Target, snaclec botrocetin subunit beta: DCPPDWSSYEGHCYRFFKEWMHWDDAEEFCTEQQTGAHLVSFQSKEEADFVRSLTSEMLKGDVVWIGLSDVWNKCRFEWTDGMEFDYDDYYLIAEYECVASKPTNNKWWIIPCTRFKNFVCEFQA

Starting antibody Fv: VH: QVQLVQSGAEVKKPGASVKVSCKAFGYTFTFGENHWVRQAPGQGLEWVGWIDLEDGGTNYAQKFQGRVTMTRDTSISTAYMELSRLRSDDTAVYYCARIDNYYEDMSIWGQGTMVTVSS VL: DIQMTQSPSSVSASVGDRVTIACRASESIRYYLNWYQQRPGKAPQLLIYAASKLHSGVPSRFSGSGSGTDFTLTINSLQPEDFATYYCQQTRFPPLTFGGGTKLEIK

The predicted pose of the binder on its target:
Amino acid sequence: DCPPDWSSYEGHCYRFFKEWMHWDDAEEFCTEQQTGAHLVSFQSKEEADFVRSLTSEMLKGDVVWIGLSDVWNKCRFEWTDGMEFDYDDYYLIAEYECVASKPTNNKWWIIPCTRFKNFVCEFQA
Amino acid sequence: QVQLVQSGAEVKKPGASVKVSCKAFGYTFTFGENHWVRQAPGQGLEWVGWIDLEDGGTNYAQKFQGRVTMTRDTSISTAYMELSRLRSDDTAVYYCARIDNYYEDMSIWGQGTMVTVSS
Amino acid sequence: DIQMTQSPSSVSASVGDRVTIACRASESIRYYLNWYQQRPGKAPQLLIYAASKLHSGVPSRFSGSGSGTDFTLTINSLQPEDFATYYCQQTRFPPLTFGGGTKLEIK
Repeated sequence: DCPPDWSSYEGHCYRFFKEWMHWDDAEEFCTEQQTGAHLVSFQSKEEADFVRSLTSEMLKGDVVWIGLSDVWNKCRFEWTDGMEFDYDDYYLIAEYECVASKPTNNKWWIIPCTRFKNFVCEFQA
Repeated sequence: QVQLVQSGAEVKKPGASVKVSCKAFGYTFTFGENHWVRQAPGQGLEWVGWIDLEDGGTNYAQKFQGRVTMTRDTSISTAYMELSRLRSDDTAVYYCARIDNYYEDMSIWGQGTMVTVSS
Repeated sequence: DIQMTQSPSSVSASVGDRVTIACRASESIRYYLNWYQQRPGKAPQLLIYAASKLHSGVPSRFSGSGSGTDFTLTINSLQPEDFATYYCQQTRFPPLTFGGGTKLEIK
């Protein structure tokens, strides 16, 4: 079971936060909400569609931070929860960059980690 | 040679509204916010808020919440700030600012618009 | 809201002097700090972003340092054009507040 205000999907809990943060602050905020929480990672299109459904009504065209960046290993993206990056509908750039997801079309945007975006946190229930 | 050109000076009475425009010239395909900053005569800089140029999302400083509305028209590269229920302490120069370097913020500033509120 | 305190509020100096201006945040802002120069009657101009990175075209006599809550702008070998007001701004969390400014005047 997920705590109040968190949504359940396949053994994980997800929550959208309408807070404007840089990527590193958003990741830190997630870890402070629940033990083991991080910015969301996607293992499948179905998971991405679920997270999109949490945010699309509230974010009319905005993008949200997700747990993919080259912050720790320039030129190689890693999910913040340590899962391997194997979701392949995205372009890689060899700069210090972070990834945001646009809920209306489920496309990923590579943008400087220093932009302000809302975000989704995830943890395993 | 990107530049921001703002609308001209305004004189208003208390209780009125003012709408300031900020038009970008030159090639400015930027991903970011248009910020608004004001400066009362002889005083420092005060951040008013931003509007995200791509999606229209806004963030306003608490003291302006409910009185300020920021909009943009991407077809003419123009951002707007409207401030309502004006008071004498709203007298200030209002600046717009944008980024022109992907990794910087507030690196391009408009020339400022003087708004004078007096009875 | 994060308060930004600048010191001194004014300083008198001569051409060729070294000047330092301090900026302190009420809570950690990591490296999310900008410095601006404003000449009388003109819009501010970005000098330094991310605490220490020079904006394009800014002379190397300007430098920024610090992290967390304590930051410094240093101007080496002052030139006549450097007499202006200087502001810091935190860019970590909205509202993106400015310091009160430091007026640098010729002695």

Residues are numbered sequentially along each chain, not by an antibody scheme. The target site combines an acidic helical patch (D24, D25, E28), strand residues W109 and P112, and loops spanning W20 to H22, K60 to D62 and T114 to K117. Initially, light-chain R30 and R92 form salt bridges with the acidic patch, while heavy-chain W50 rests against target W20 and F116.

All structures and outcomes here come from computation, with no affinity measured. Each candidate is compared with the working design, the best so far, and its mutations are discarded unless stated otherwise.

## Candidate 1

Heavy-chain Y to W at position 103, in CDR-H3, is predicted to be neutral. Tyrosine contacts target P112, and the larger indole also reaches A94 through E97. The wider footprint brings no evident advantage.

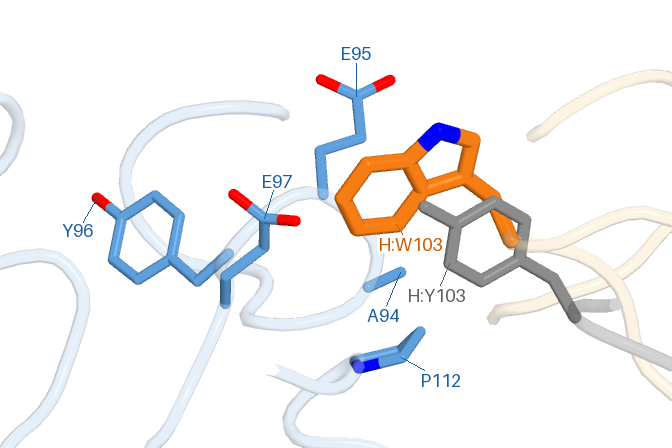
Heavy-chain Y (gray) to W (orange) at position 103, with target A94 through E97 and P112 in blue. Dashes in these pictures mark polar contacts in a single prediction; the text counts only contacts that most of the models share.

## Candidate 2

Heavy-chain D to E at position 100 leaves predicted affinity about the same. Neither acid holds a steady contact from this CDR-H3 position, which may explain why an extra methylene matters little.

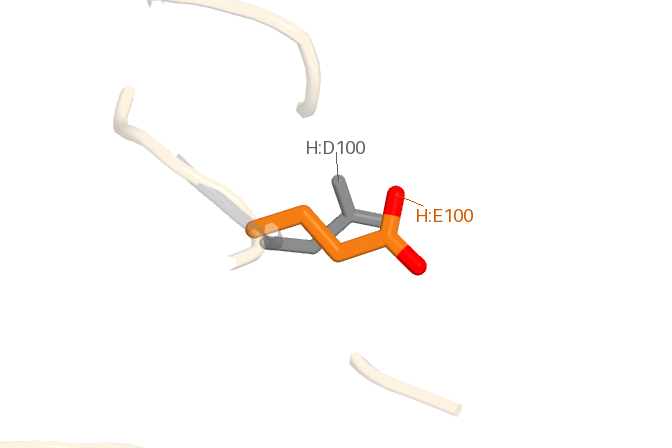
Heavy-chain D to E at position 100, with no target residue near enough to draw.

## Candidate 3

Light-chain R to N at position 30, in CDR-L1, is predicted to be tolerated. Salt bridges to target D24, D25 and E28 give way to a glancing contact with D25. The pose shifts and heavy-chain Y102 reaches target A94 and E95, possibly compensating.

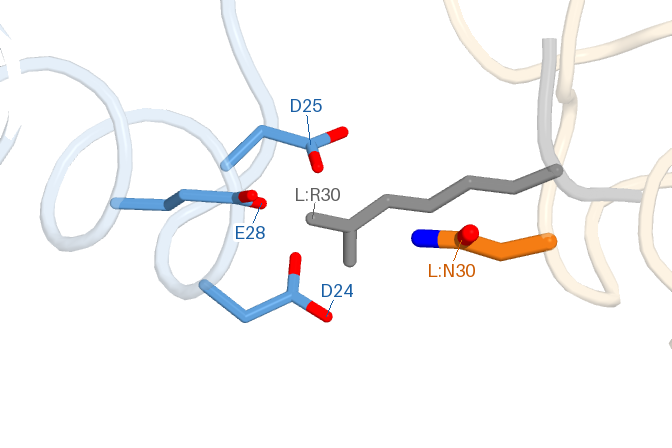
Light-chain R to N at position 30, with target D24, D25 and E28.

## Candidate 4

Heavy-chain G to S at position 57, Y to W at 103 and E to Q at 104, with light-chain K to R at 53, are together predicted to be neutral. The serine meets target W20 and D62, the tryptophan and arginine reach I93, and the glutamine hydrogen-bonds to T114. The shifted pose loses light-chain bonds to target D24 and E28, perhaps cancelling these gains.

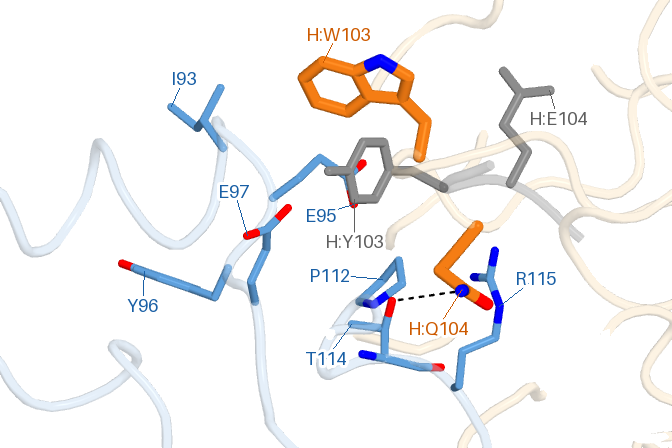
Heavy-chain Y to W at position 103 and E to Q at 104, with target I93, E95, P112 and T114.

## Candidate 5

Heavy-chain F to Y at position 31, E to Y at 33, E to F at 54 and G to A at 57 are neither favored nor disfavored by the calculation. Replacing marginally engaged glutamates, Y33 lies against target R115 and F116, and F54 against W109. The alanine meets target W20, while Y31 has no steady partner. These added contacts do not explain the flat outcome.

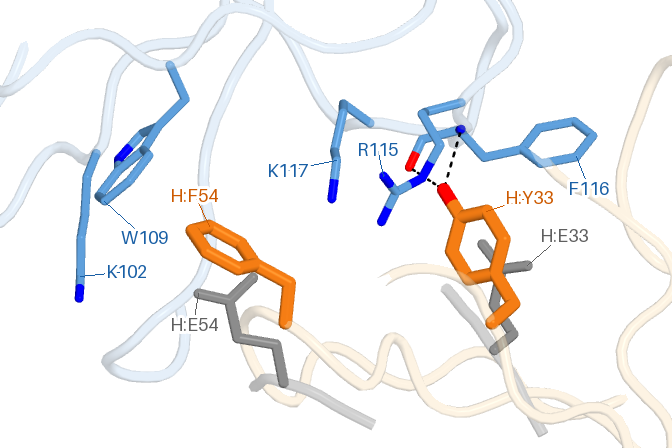
Heavy-chain E to Y at position 33 and E to F at 54, with target W109, R115 and F116.

## Candidate 6

With heavy-chain G to H at position 32 and N to F at 59, plus light-chain T to L at 91 and F to Y at 93, predicted affinity is essentially unchanged. The new phenylalanine covers target W20 and the tyrosine adds M21. However, the pose moves and light-chain R30 and R92 both release target E28, a possible offsetting cost.

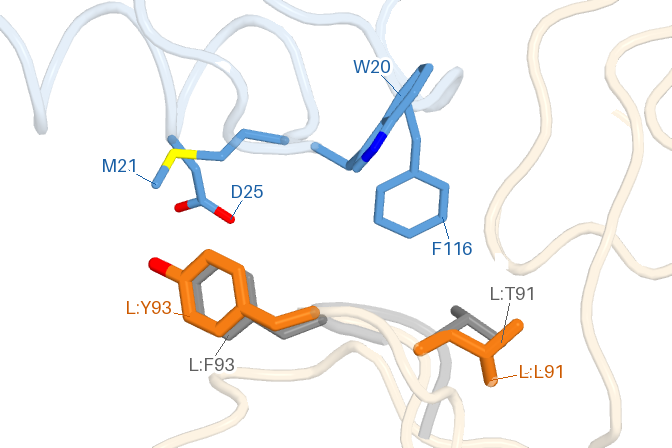
Light-chain F to Y at position 93 and T to L at 91, with target W20, M21, D25 and F116.

## Candidate 7

Heavy-chain F to D at position 31, D to K at 55, N to D at 101 and Y to M at 102 probably lower predicted affinity. D31 gains a salt bridge to target R115, and K55 turns a like-charge encounter with target D62 into another. The methionine loses tyrosine's hydrogen bond to the target I110 backbone. Better charge pairing appears insufficient here, though no single mutation can be blamed.

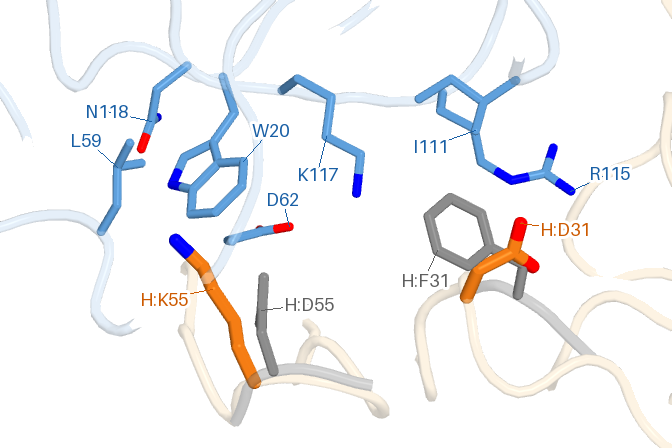
Heavy-chain D to K at position 55 and F to D at 31, with target W20, D62 and R115.

## Candidate 8

Heavy-chain Y to E at position 102 is predicted to be tolerated. Glutamate stays against target P112, but loses the hydrogen bonds to I110 and R115 and approaches the like-charged E97. New light-chain contacts with target Y90 and A94 may make up the difference.

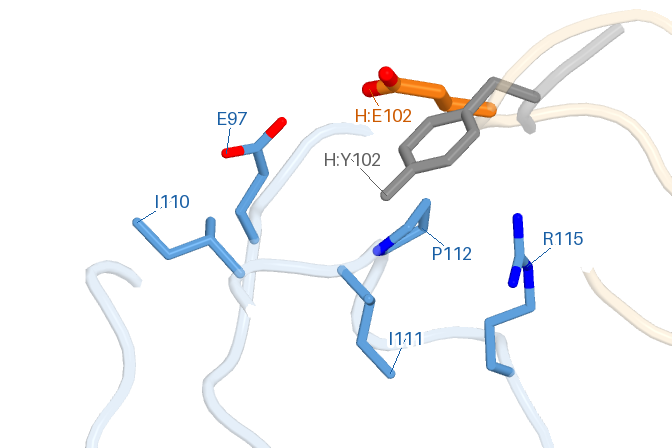
Heavy-chain Y to E at position 102, with target E97, I110, P112 and R115.

## Candidate 9

Heavy-chain E to Y at position 33 and D to T at 55, with light-chain R to K at 30 and Y to L at 31, are predicted to be beneficial. All four enter the working design.

Heavy-chain Y33 packs against target R115 and F116, which glutamate only grazes, and hydrogen-bonds to the F116 backbone. Heavy-chain T55 keeps contact with target D62, plausibly relieving repulsion. Light-chain K30 preserves the salt bridges, and position 31 remains unengaged. Credit cannot be divided, and Y33 makes the same contacts in the neutral candidate 5.

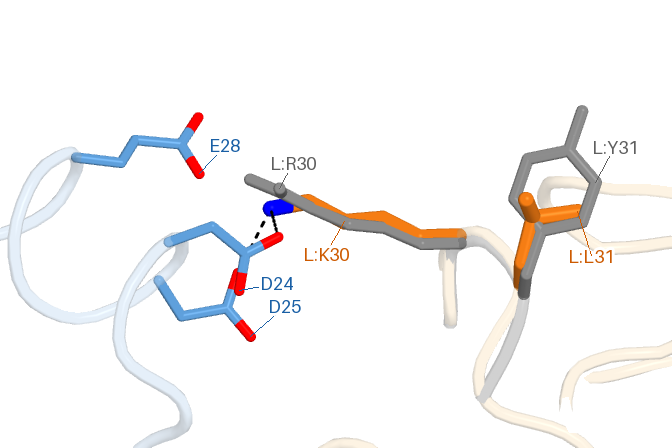
Light-chain R to K at position 30 and Y to L at 31, with target D24, D25 and E28.

## Candidate 10

Heavy-chain Y to M at position 102 is probably disfavored by the calculation. Methionine retains target P112 and adds L92 and Y96, but contacts elsewhere lapse, including heavy-chain F31 with target R115. Since glutamate is tolerated here in candidate 8, losing the ring is unlikely to be the whole explanation.

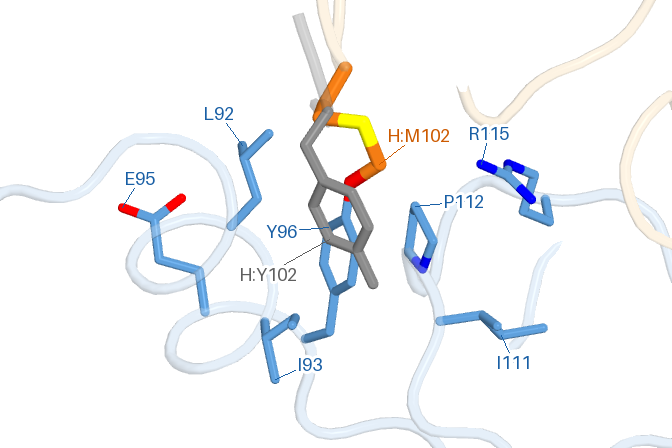
Heavy-chain Y to M at position 102, with target L92, Y96 and P112.

## Candidate 11

With heavy-chain G to S at position 57, predicted affinity is slightly higher, and the mutation is kept. Glycine has no steady partner, whereas serine touches and hydrogen-bonds to target D62. A small, neutral donor in CDR-H2 seems to suit this carboxylate, although no benefit shows among the combined mutations of candidate 4.

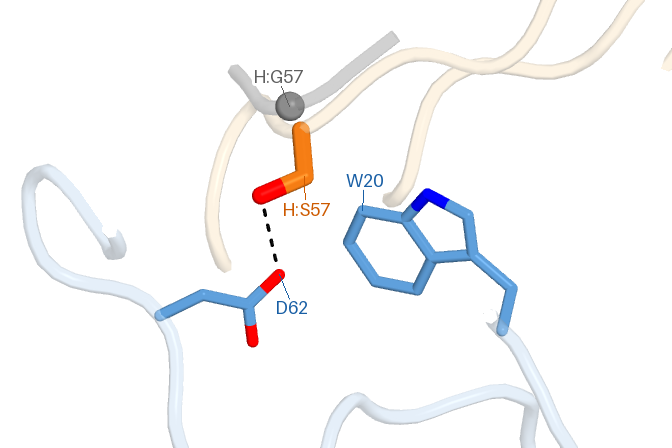
Heavy-chain G to S at position 57, with target W20 and D62.

## Candidate 12

Light-chain T to L at position 91, in CDR-L3, is predicted to be advantageous and joins the working design. Both residues hydrogen-bond to target H22 through their own backbone, so direct contacts do not explain the gain. Leucine might support the loop's shape, though the neutral candidate 6, which also carries it, suggests that context matters.

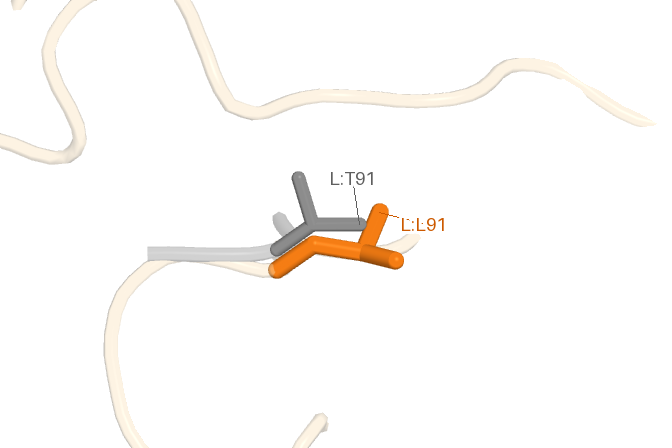
Light-chain T to L at position 91, with no target residue close enough to show.

## Candidate 13

Light-chain L to V at position 91 is predicted to be neutral, so leucine stays. The backbone bond to target H22 persists, and a smaller aliphatic side chain appears to serve about as well.

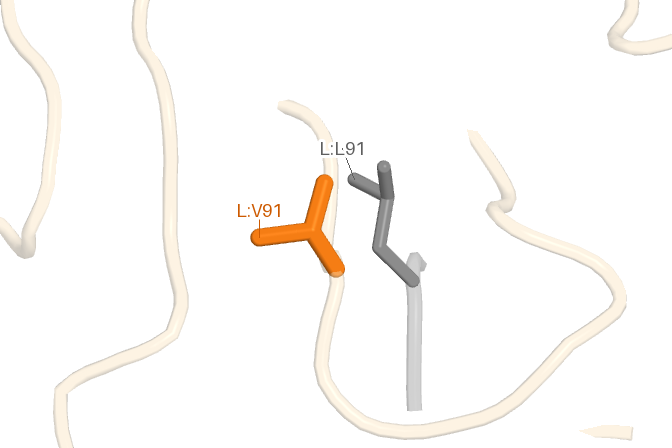
Light-chain L to V at position 91, with no target residue within drawing range.

## Candidate 14

The calculation is indifferent to heavy-chain D to Y at position 100. Aspartate only brushes target R115, and tyrosine finds no lasting partner. As in candidate 2, the position looks peripheral.

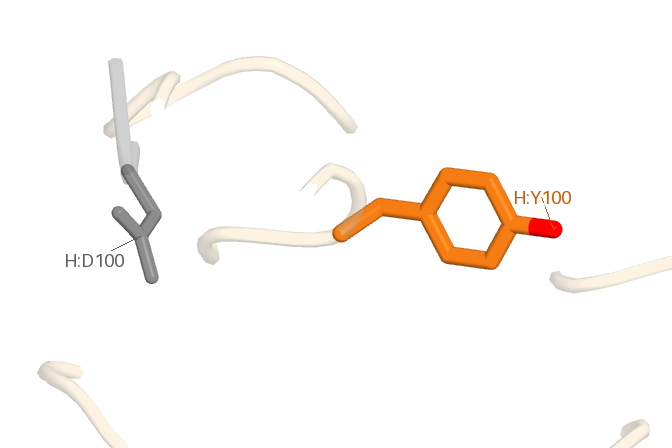
Heavy-chain D to Y at position 100, with the old binder overlaid on the new pose and no target residue near enough to draw.

## Candidate 15

Heavy-chain T to V at position 58 has little effect on predicted affinity. Both side chains merely skim target W20, suggesting that this CDR-H2 hydroxyl is dispensable.

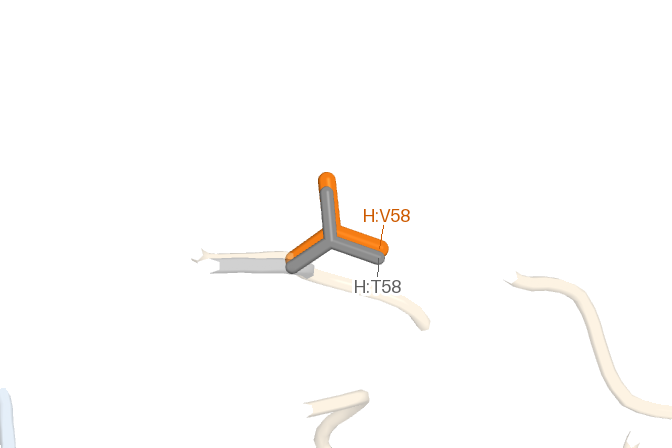
Heavy-chain T to V at position 58, with no target residue close enough to appear.

## Candidate 16

Heavy-chain Y to F at position 102 is predicted to be tolerated. Without its hydroxyl, the ring contacts target T114 instead of P112. Heavy-chain Y103 gains a hydrogen bond to target E95 while light-chain K30 loses its bridge to E28, possibly an even trade.

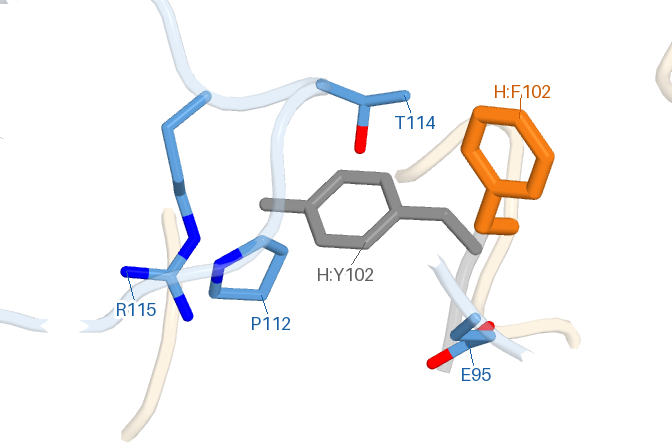
Heavy-chain Y to F at position 102, with target E95, P112, T114 and R115.

## Candidate 17

Heavy-chain T to K at position 55 and Y to S at 102, with light-chain K to N at 30 and R to H at 92, are predicted to be severely damaging. No reliable pose emerges, so the new contacts are unknown. The replaced heavy-chain residues engage target D62 and P112, and the light-chain pair supplies the salt bridges to the acidic patch. Losing both cations may cost far more than losing one in candidate 3, but that cause is not isolated.

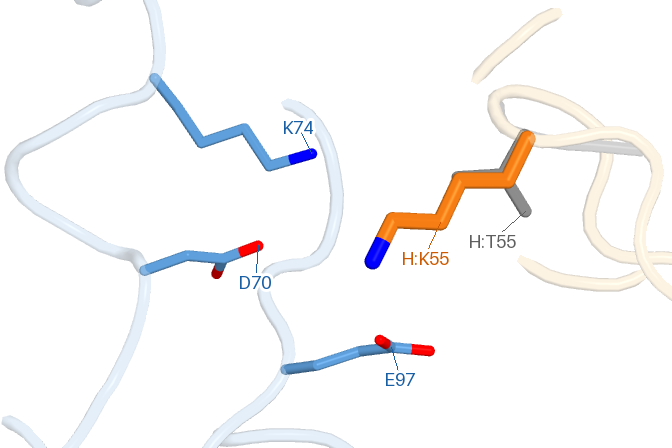
Heavy-chain T to K at position 55, with the old binder overlaid on the new pose and target D70, K74 and E97.

## Final design

Candidate 12 is the best overall: VH: QVQLVQSGAEVKKPGASVKVSCKAFGYTFTFGYNHWVRQAPGQGLEWVGWIDLETGSTNYAQKFQGRVTMTRDTSISTAYMELSRLRSDDTAVYYCARIDNYYEDMSIWGQGTMVTVSS VL: DIQMTQSPSSVSASVGDRVTIACRASESIKLYLNWYQQRPGKAPQLLIYAASKLHSGVPSRFSGSGSGTDFTLTINSLQPEDFATYYCQQLRFPPLTFGGGTKLEIK

It carries heavy-chain Y33, T55 and S57 and light-chain K30, L31 and L91. The calculation favors it strongly over the start, with moderate confidence in the modelled interface.

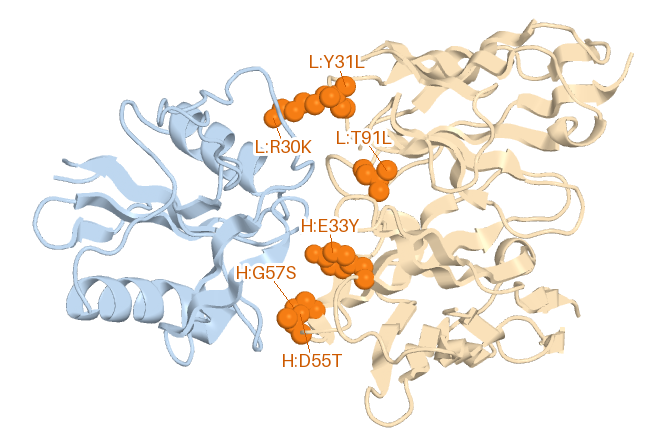
The final complex, with the target pale blue, the binder pale orange and mutated side chains as orange spheres.

The predictions favor positive charge facing target D24, D25 and E28, supplied by light-chain K30 and R92, with Y32 hydrogen-bonding to D24. Target W20 and F116 are covered by aromatic and aliphatic residues, namely heavy-chain Y33 and W50 and light-chain P94 and L96, while heavy-chain D52 pairs with target K117. Most of these roles rest on modelled contacts rather than single mutations.

Near target D62, the predictions favor small, uncharged hydrogen-bond donors at heavy-chain 55 and 57. Light-chain 91 prefers leucine to threonine, with valine comparable to leucine. Heavy-chain 102 accepts tyrosine or phenylalanine, and glutamate in the starting background, but methionine is probably best avoided. The calculation also cautions against removing both light-chain cations while disturbing heavy-chain 55 and 102, and against assuming that a bulkier side chain helps simply because it touches more of the target.